# Tuning a minibinder against Sedlin

The target, Sedlin from Ostreococcus tauri: MGARPTFVAVANRENTLKFMRRSGSSVVEDDGATLRRAHAALDAIDAAVARGCGSGGASTTRYLGECHKTHETTTLGYANATGTKIALEYEGDVRVEDAVETFDAIAEAYARAASGAFADVGERIDSDALRRAVDALLAS

The starting 68-residue binder: MSPEELADEGYVRRIARDAWSHILEPALRAGASPEREAAMLRKYFAFVEEEKVRVARERRERQRRRRA

Structure prediction before any mutation:
């Protein structure tokens, strides 16, 4: 019932963009602008992770909250212990609590796609299963 | 070369790689006429050049603020 993202980006620990998918209803149709937003979100995720790592305490909070915002969009960030980073862009406001299941579903689908013996042929992950899982979560 | 210039070069290299792998390569694989491929390549190189210009402009602006 909650808001659905219009854009998904998944990167590894080194910030190689492994998977990217934009909904057909997204008002942002410029691929270059989308890439700039994804990289800005990855930088913000890295900064948030560095703050948590500097605390010295054990934190299991992988849902980093809002990492990038414009008049039109809000981007939420995610980072887990294996170094997987996920950015979700929403049109309008979104609460991090409403994105938890979406992050978890994408992280699981990505992990399955990335662990396949044939999945890592190139820089990006080209998986029909991952694409379909993400498309089911994107705004229409 | 300054640390800021090195960081900007790293950024341009990464976004150029990601634009190639996520945008250009799949479009070329989908099958396109030679004219369409040439147009996509021109658009790609224009994007990379625009990013180089943008990061250099932002670096110059930071330098001006530092002197003020």
């Amino acid at each position: 019932m909650g808001a659905r993202p219009t854009f998904v980006a998944v990167a590894n620990r080194e910030n190689t963009l492994k998977f990217m998918r934009r909904s057909g209803s997204s008002v942002v149709e410029d691929d270059g602008a989308t890439l700039r937003r994804a990289h800005a979100a990855l930088d913000a995720i890295d900064a948030a992770v560095a703050r948590g790592c500097g605390s010295g305490g054990a934190s299991t909070t992988r849902y980093l909250g809002e990492c990038h915002k414009t008049h039109e969009t809000t981007t939420l960030g995610y980072a887990n212990a294996t170094g997987t980073k996920i950015a979700l862009e929403y049109e309008g406001d979104v609460r991090v609590e409403d994105a938890v299941e979406t992050f978890d579903a994408i992280a699981e689908a990505y992990a399955r796609a990335a662990s396949g013996a044939f999945a890592d042929v190139g820089e990006r992950i080209d998986s029909d299963a991952l694409r379909r899982a993400v498309d089911a979560l994107l705004a229409s | 070369m300054s640390p800021e210039e090195l960081a900007d070069e790293g950024y341009v290299r990464r976004i150029a790689r990601d634009a190639w792998s996520h945008i250009l390569e799949p479009a070329l694989r989908a099958g396109a006429s030679p004219e369409r491929e040439a147009a996509m390549l021109r658009k790609y190189f224009a994007f990379v050049e625009e990013e180089k210009v943008r990061v250099a402009r932002e670096r110059r602006e930071r330098q001006r603020r530092r002197r003020a």

The site comprised a target helix bearing D31, G32, L35, R36 and H39, a strand from K18 to M20, and loops carrying E14 to L17, R124 and D126. The binder's first helix made most of the contacts, with the second reaching target G32 and R36.

All structures and effects were computed, not measured. Each round was compared with the template, the best design up to that point.

## Round 1: A19G

Binder A19, in the first helix, grazed target L35. Glycine was disfavored by the calculation. The faint contact persisted and binder P26 settled against target R124, so the cost may lie in glycine's poor helix propensity.

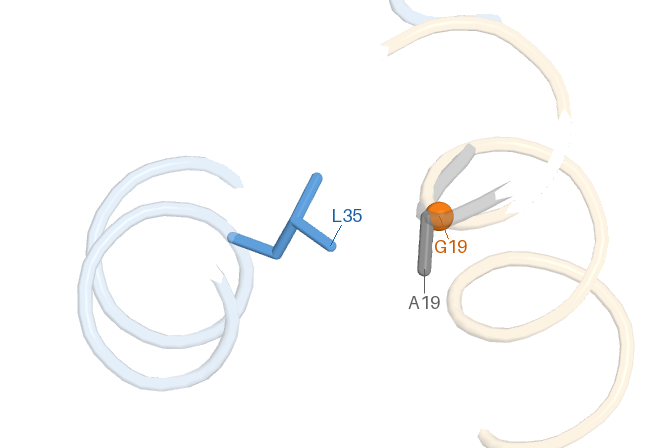
A19G beside target L35, with the old side chain gray, the new one orange and target residues blue. Throughout, dashed lines are the polar contacts of just the one model drawn; the discussion ignores those that don't recur across predictions.

## Round 2: D18H+E25T

Binder D18 touched target L17 and hydrogen-bonded to H39, while binder E25 brushed target R124. The pair was predicted to diminish binding. H18 kept the H39 bond and added contacts, but T25 touched nothing steadily, and binder R17 traded target N15 and T16 for E123. That rearrangement may have outweighed the gains.

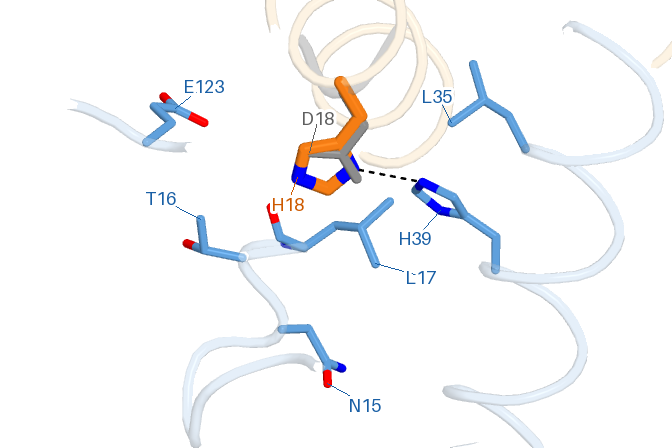
D18H among target T16, L17 and H39.

## Round 3: I23Y+F45R

Binder I23 rested on target D31 and L35; F45, in the second helix, had no lasting contact. The variant outperformed in silico and became the template. Y23 kept both partners and also reached target M20, while R45 stayed off the interface. The ring spanning target helix and strand is a plausible cause, though neither substitution was tested alone.

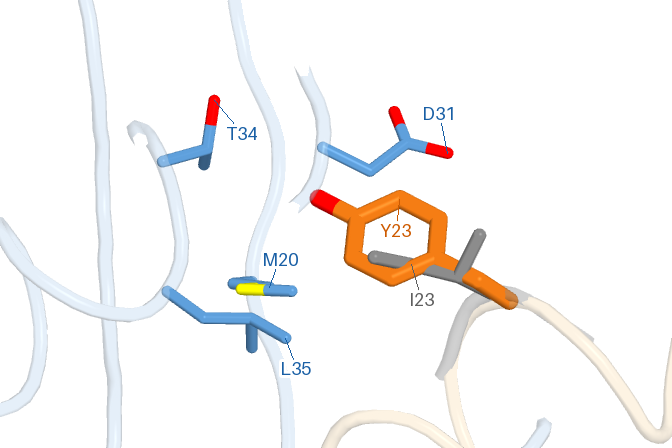
I23Y with target M20, D31 and L35.

## Round 4: E51R

Binder E51, in the second helix, formed a salt bridge with target R36. Arginine was expected to hurt badly. No reliable bound arrangement emerged, probably because attraction had become repulsion at a guanidinium already close to binder R54.

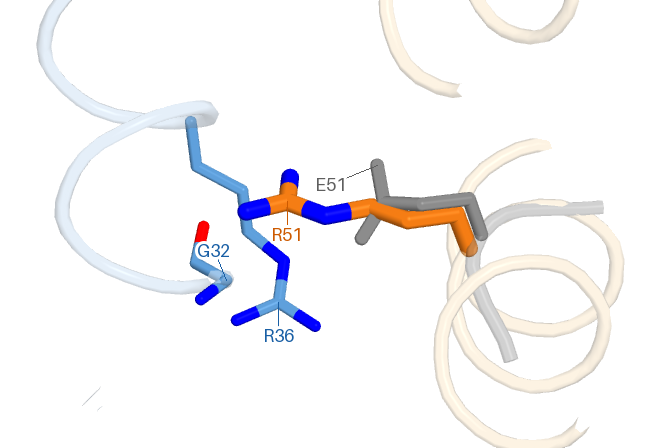
E51R laid onto the template's pose, near target G32 and R36.

## Round 5: R17K+D18S+P26Y

Binder R17 hydrogen-bonded to target T16 and touched E123, D18 bonded to target H39 and the L17 backbone, and P26 skimmed target R124. This was a far poorer predicted binder. K17 and S18 kept the T16 and H39 bonds, but Y26 found no partner, and both S18 and binder H22 lacked the bonds to the target L17 backbone. Losing that anchorage may explain the drop.

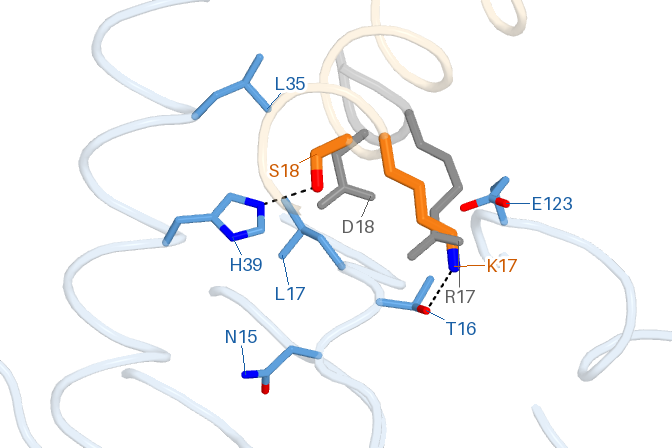
D18S and R17K near target T16, L17, H39 and E123.

## Round 6: R17W

Binder R17, lying between target T16 and E123, was replaced alone. The calculation strongly disfavored tryptophan. W17 left both partners for target G122, bonding to its backbone, which suggests that a long, flexible polar chain suits these loops better than a rigid ring.

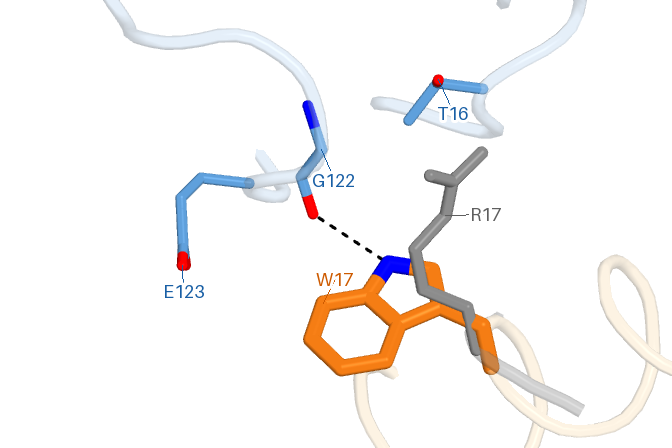
R17W with target T16, G122 and E123.

## Round 7: P26T

Binder P26, late in the first helix, only just reached target R124. Threonine was predicted to diminish binding sharply, and the complex could not be modelled with confidence. So light a contact hardly explains this; proline may instead shape the local backbone.

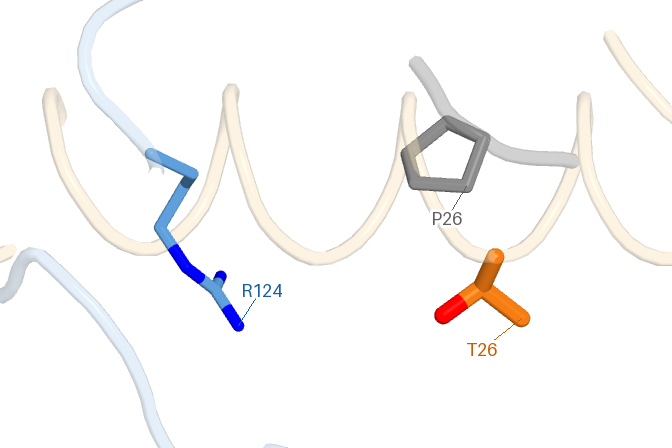
P26T beside target R124.

## Round 8: I15R+R17K

Binder I15 nestled against target L35, R36 and H39, and R17 bonded to target T16. The variant underperformed severely in silico, with no dependable placement. Putting a cation in a greasy contact beside target R36 looks costly, but K17 may have contributed.

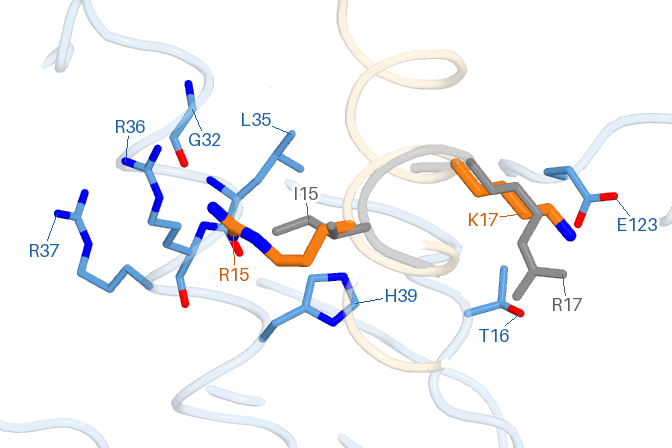
I15R and R17K laid onto the template's pose, near target T16, L35, R36 and H39.

## Round 9: R14L+R29H

Binder R14 touched target N15, and binder R29 sat near the like charge of target R124. Together the substitutions were expected to hurt greatly. The docking became uncertain, although histidine might have eased the repulsion; the contacts offer no clear explanation.

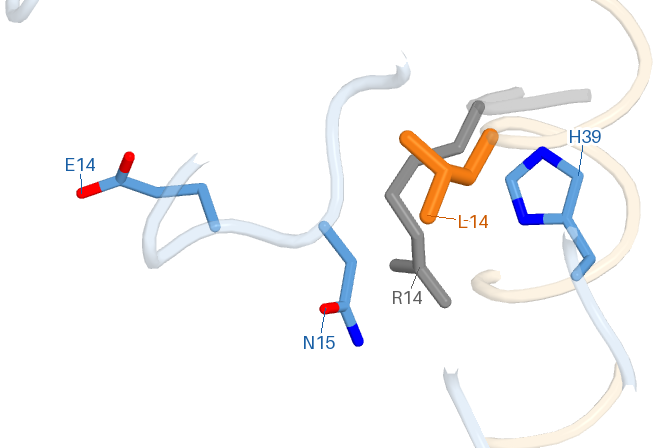
R14L near target E14, N15 and H39.

## Round 10: S21Y+E25Q

Binder S21 made a backbone hydrogen bond to target R124, with which E25 formed a salt bridge in this template. A poorer predicted binder resulted. Y21 kept the backbone bond and touched target E123, but Q25 lost the bridge and binder R17 its bond to target T16. Either loss could have mattered.

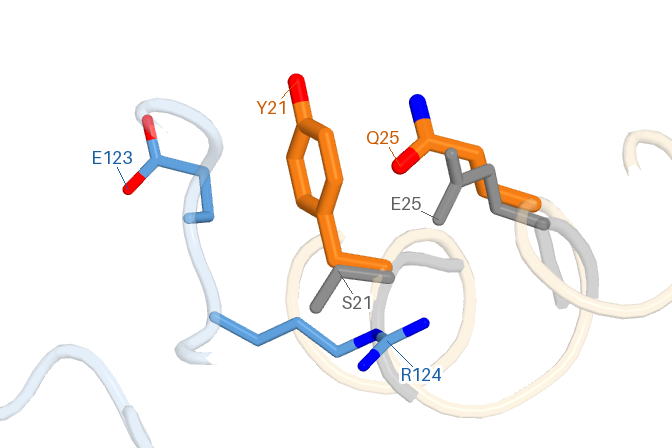
S21Y and E25Q beside target E123 and R124.

## Round 11: H22W+Y23F+R36E

Binder H22 bonded to the target L17 backbone and touched F19, M20 and R124. Binder Y23 covered target M20, D31 and L35, while the binder's own R36 was off the interface. The calculation disfavored the trio. W22 and F23 kept the same partners and E36 gained none, so the contacts leave the decline unexplained.

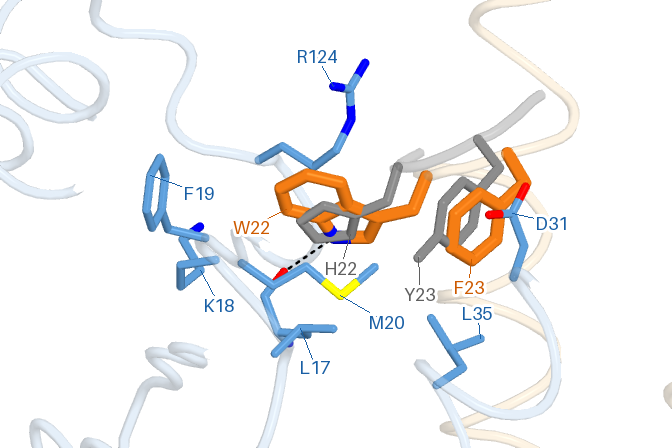
H22W and Y23F against target L17, F19, M20, D31, L35 and R124.

## Round 12: H22L+E51M

Binder H22 hydrogen-bonded to the target L17 backbone, and E51 paired with target R36. Predicted binding fell steeply, and the binder had no well-defined position. Neither new side chain can make those polar interactions, a likely cause that cannot be divided between them.

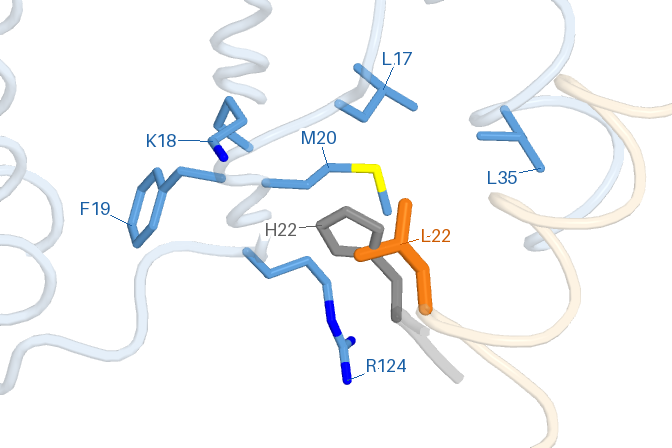
H22L near target L17, F19, M20 and R124.

## Round 13: R17I+E25D+F47E

Binder R17 bonded to target T16, E25 paired with target R124, and F47, in the second helix, lay over target G32 and L35. The set was heavily disfavored by the calculation, yielding no trustworthy complex. Isoleucine cannot supply arginine's hydrogen bond, aspartate has less reach, and glutamate brings charge to a nonpolar patch; any could be responsible.

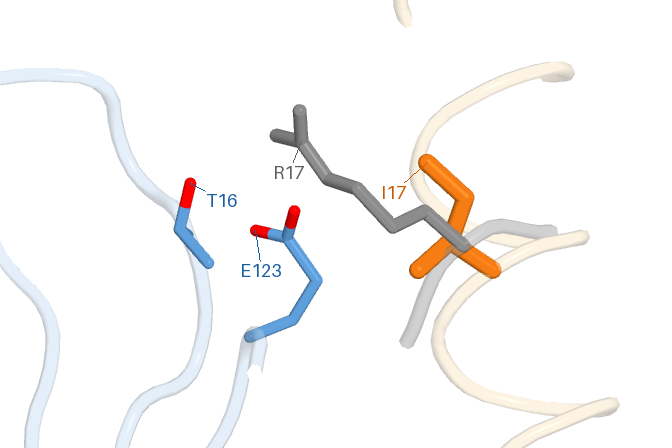
R17I laid onto the template's pose, beside target T16 and E123.

## Round 14: A19Y

Binder A19 still made only glancing contact with target L35. Tyrosine was predicted to boost binding and was carried forward. Y19 lay against target D31 and L35, while binder F47 gave up its own L35 contact. The ring probably filled space that alanine, like glycine, left empty.

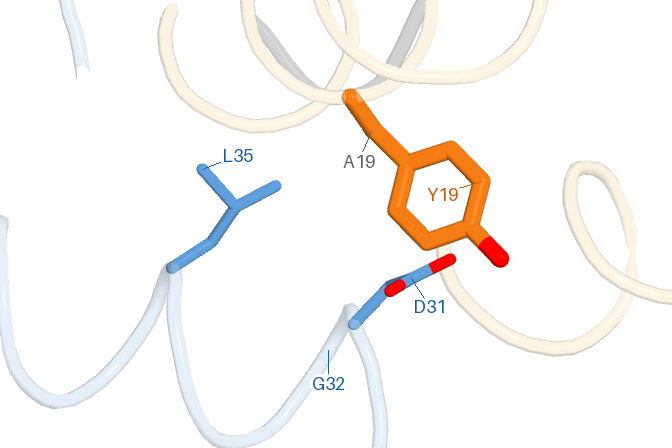
A19Y with target D31, G32 and L35.

## Round 15: D18W+E25K+F47Y

Binder D18 bonded to target L17 and H39, E25 paired with target R124, and F47 touched target G32. The variant fared far worse in silico and could not be placed reliably. Crowding by tryptophan at a polar contact is one possibility, but the charge reversal and added hydroxyl were not separated from it.

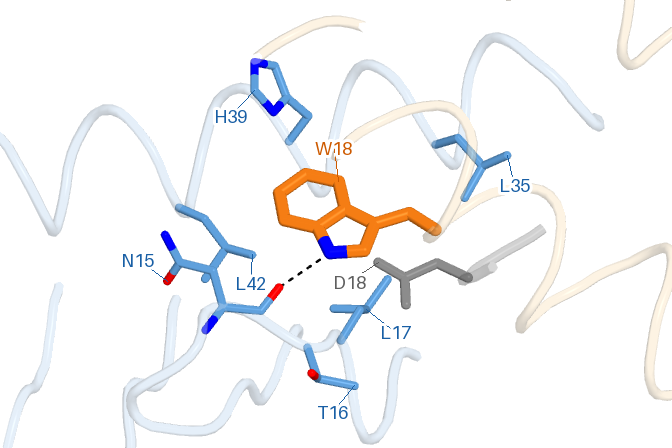
D18W among target T16, L17, L35 and H39.

## Round 16: L28R+L41E+Y44I

Binder L28, in the first helix, and L41 and Y44, in the second, had no persistent target contacts. The combination was a better predicted binder and became the template. The new residues also stayed clear of the target, and binder I15 and E51 lost close packing with target R36, though the salt bridge survived. The benefit was presumably indirect, perhaps through how the binder's helices sit together.

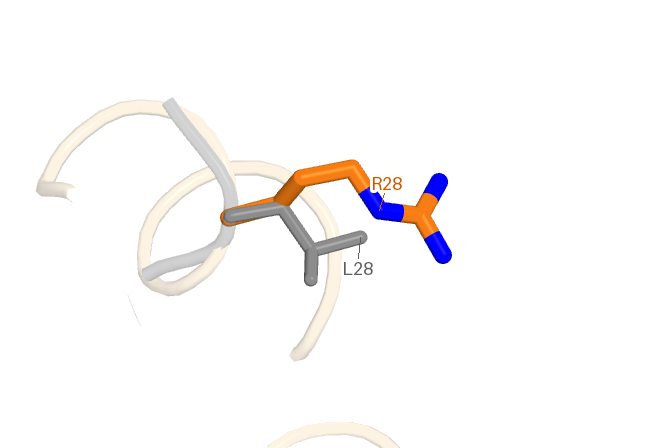
L28R, with no target residue close enough to be drawn.

## Round 17: R14L+E25K

Binder R14 now lightly touched target E14, N15 and H39, and E25 still paired with target R124. Predicted binding was essentially unchanged, so the template stayed. L14 lay against target N15, T16 and H39, and K25 formed a salt bridge with target E123 instead. New contacts may have offset lost ones, hinting that these substitutions were not the main culprits in rounds 9 and 15.

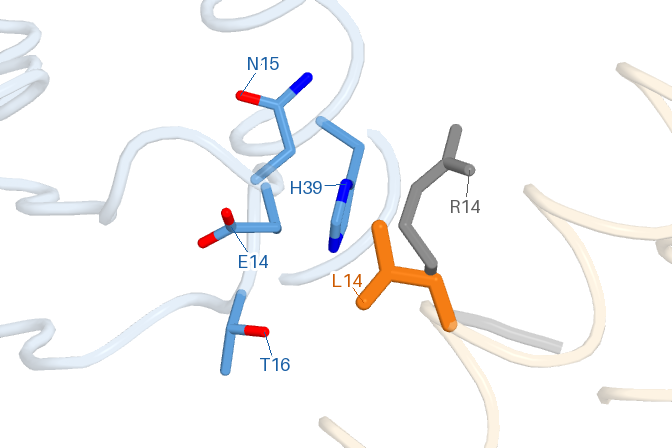
R14L with target E14, N15, T16 and H39.

## The final design

The best design came from round 16 and carried A19Y+I23Y+L28R+L41E+Y44I+F45R. It was a far better predicted binder than the start, with a confidently modelled interface.

Its sequence: MSPEELADEGYVRRIARDYWSHYLEPARRAGASPEREAAMERKIRAFVEEEKVRVARERRERQRRRRA

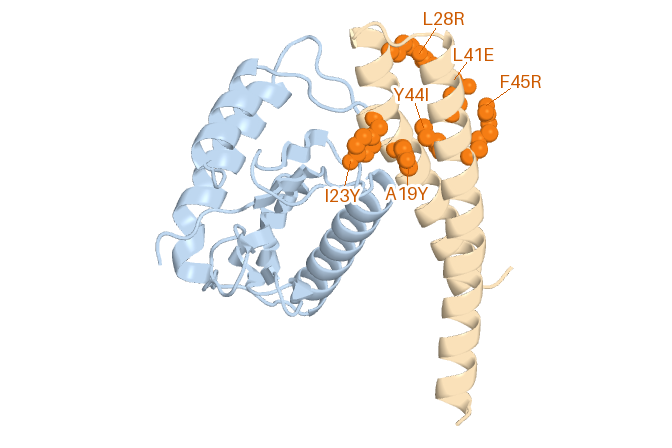
The final complex, target pale blue and binder pale orange, with side chains that differ from the start as orange spheres.

## What Sedlin wants from a binder

The predictions favor nonpolar and aromatic cover around target L35: isoleucine at binder position 15, tyrosines at 19 and 23, and phenylalanine at 47 over neighboring target G32. Of these, only Y19 was shown to help on its own.

Around that patch they favor polar partners: binder R17 for target T16, D18 for H39, H22 for the L17 backbone, and E51 for R36. Binder E25 pairs with target R124, although lysine was tolerated there alongside L14. Proline is best kept at binder position 26.

Single substitutions argue against glycine at binder position 19, tryptophan at 17, threonine at 26 and arginine at 51. Combined ones caution, less firmly, against charge at 15 or 47 and against replacing D18 or H22. Positions away from the interface also deserve attention, since changing them alone improved predicted binding.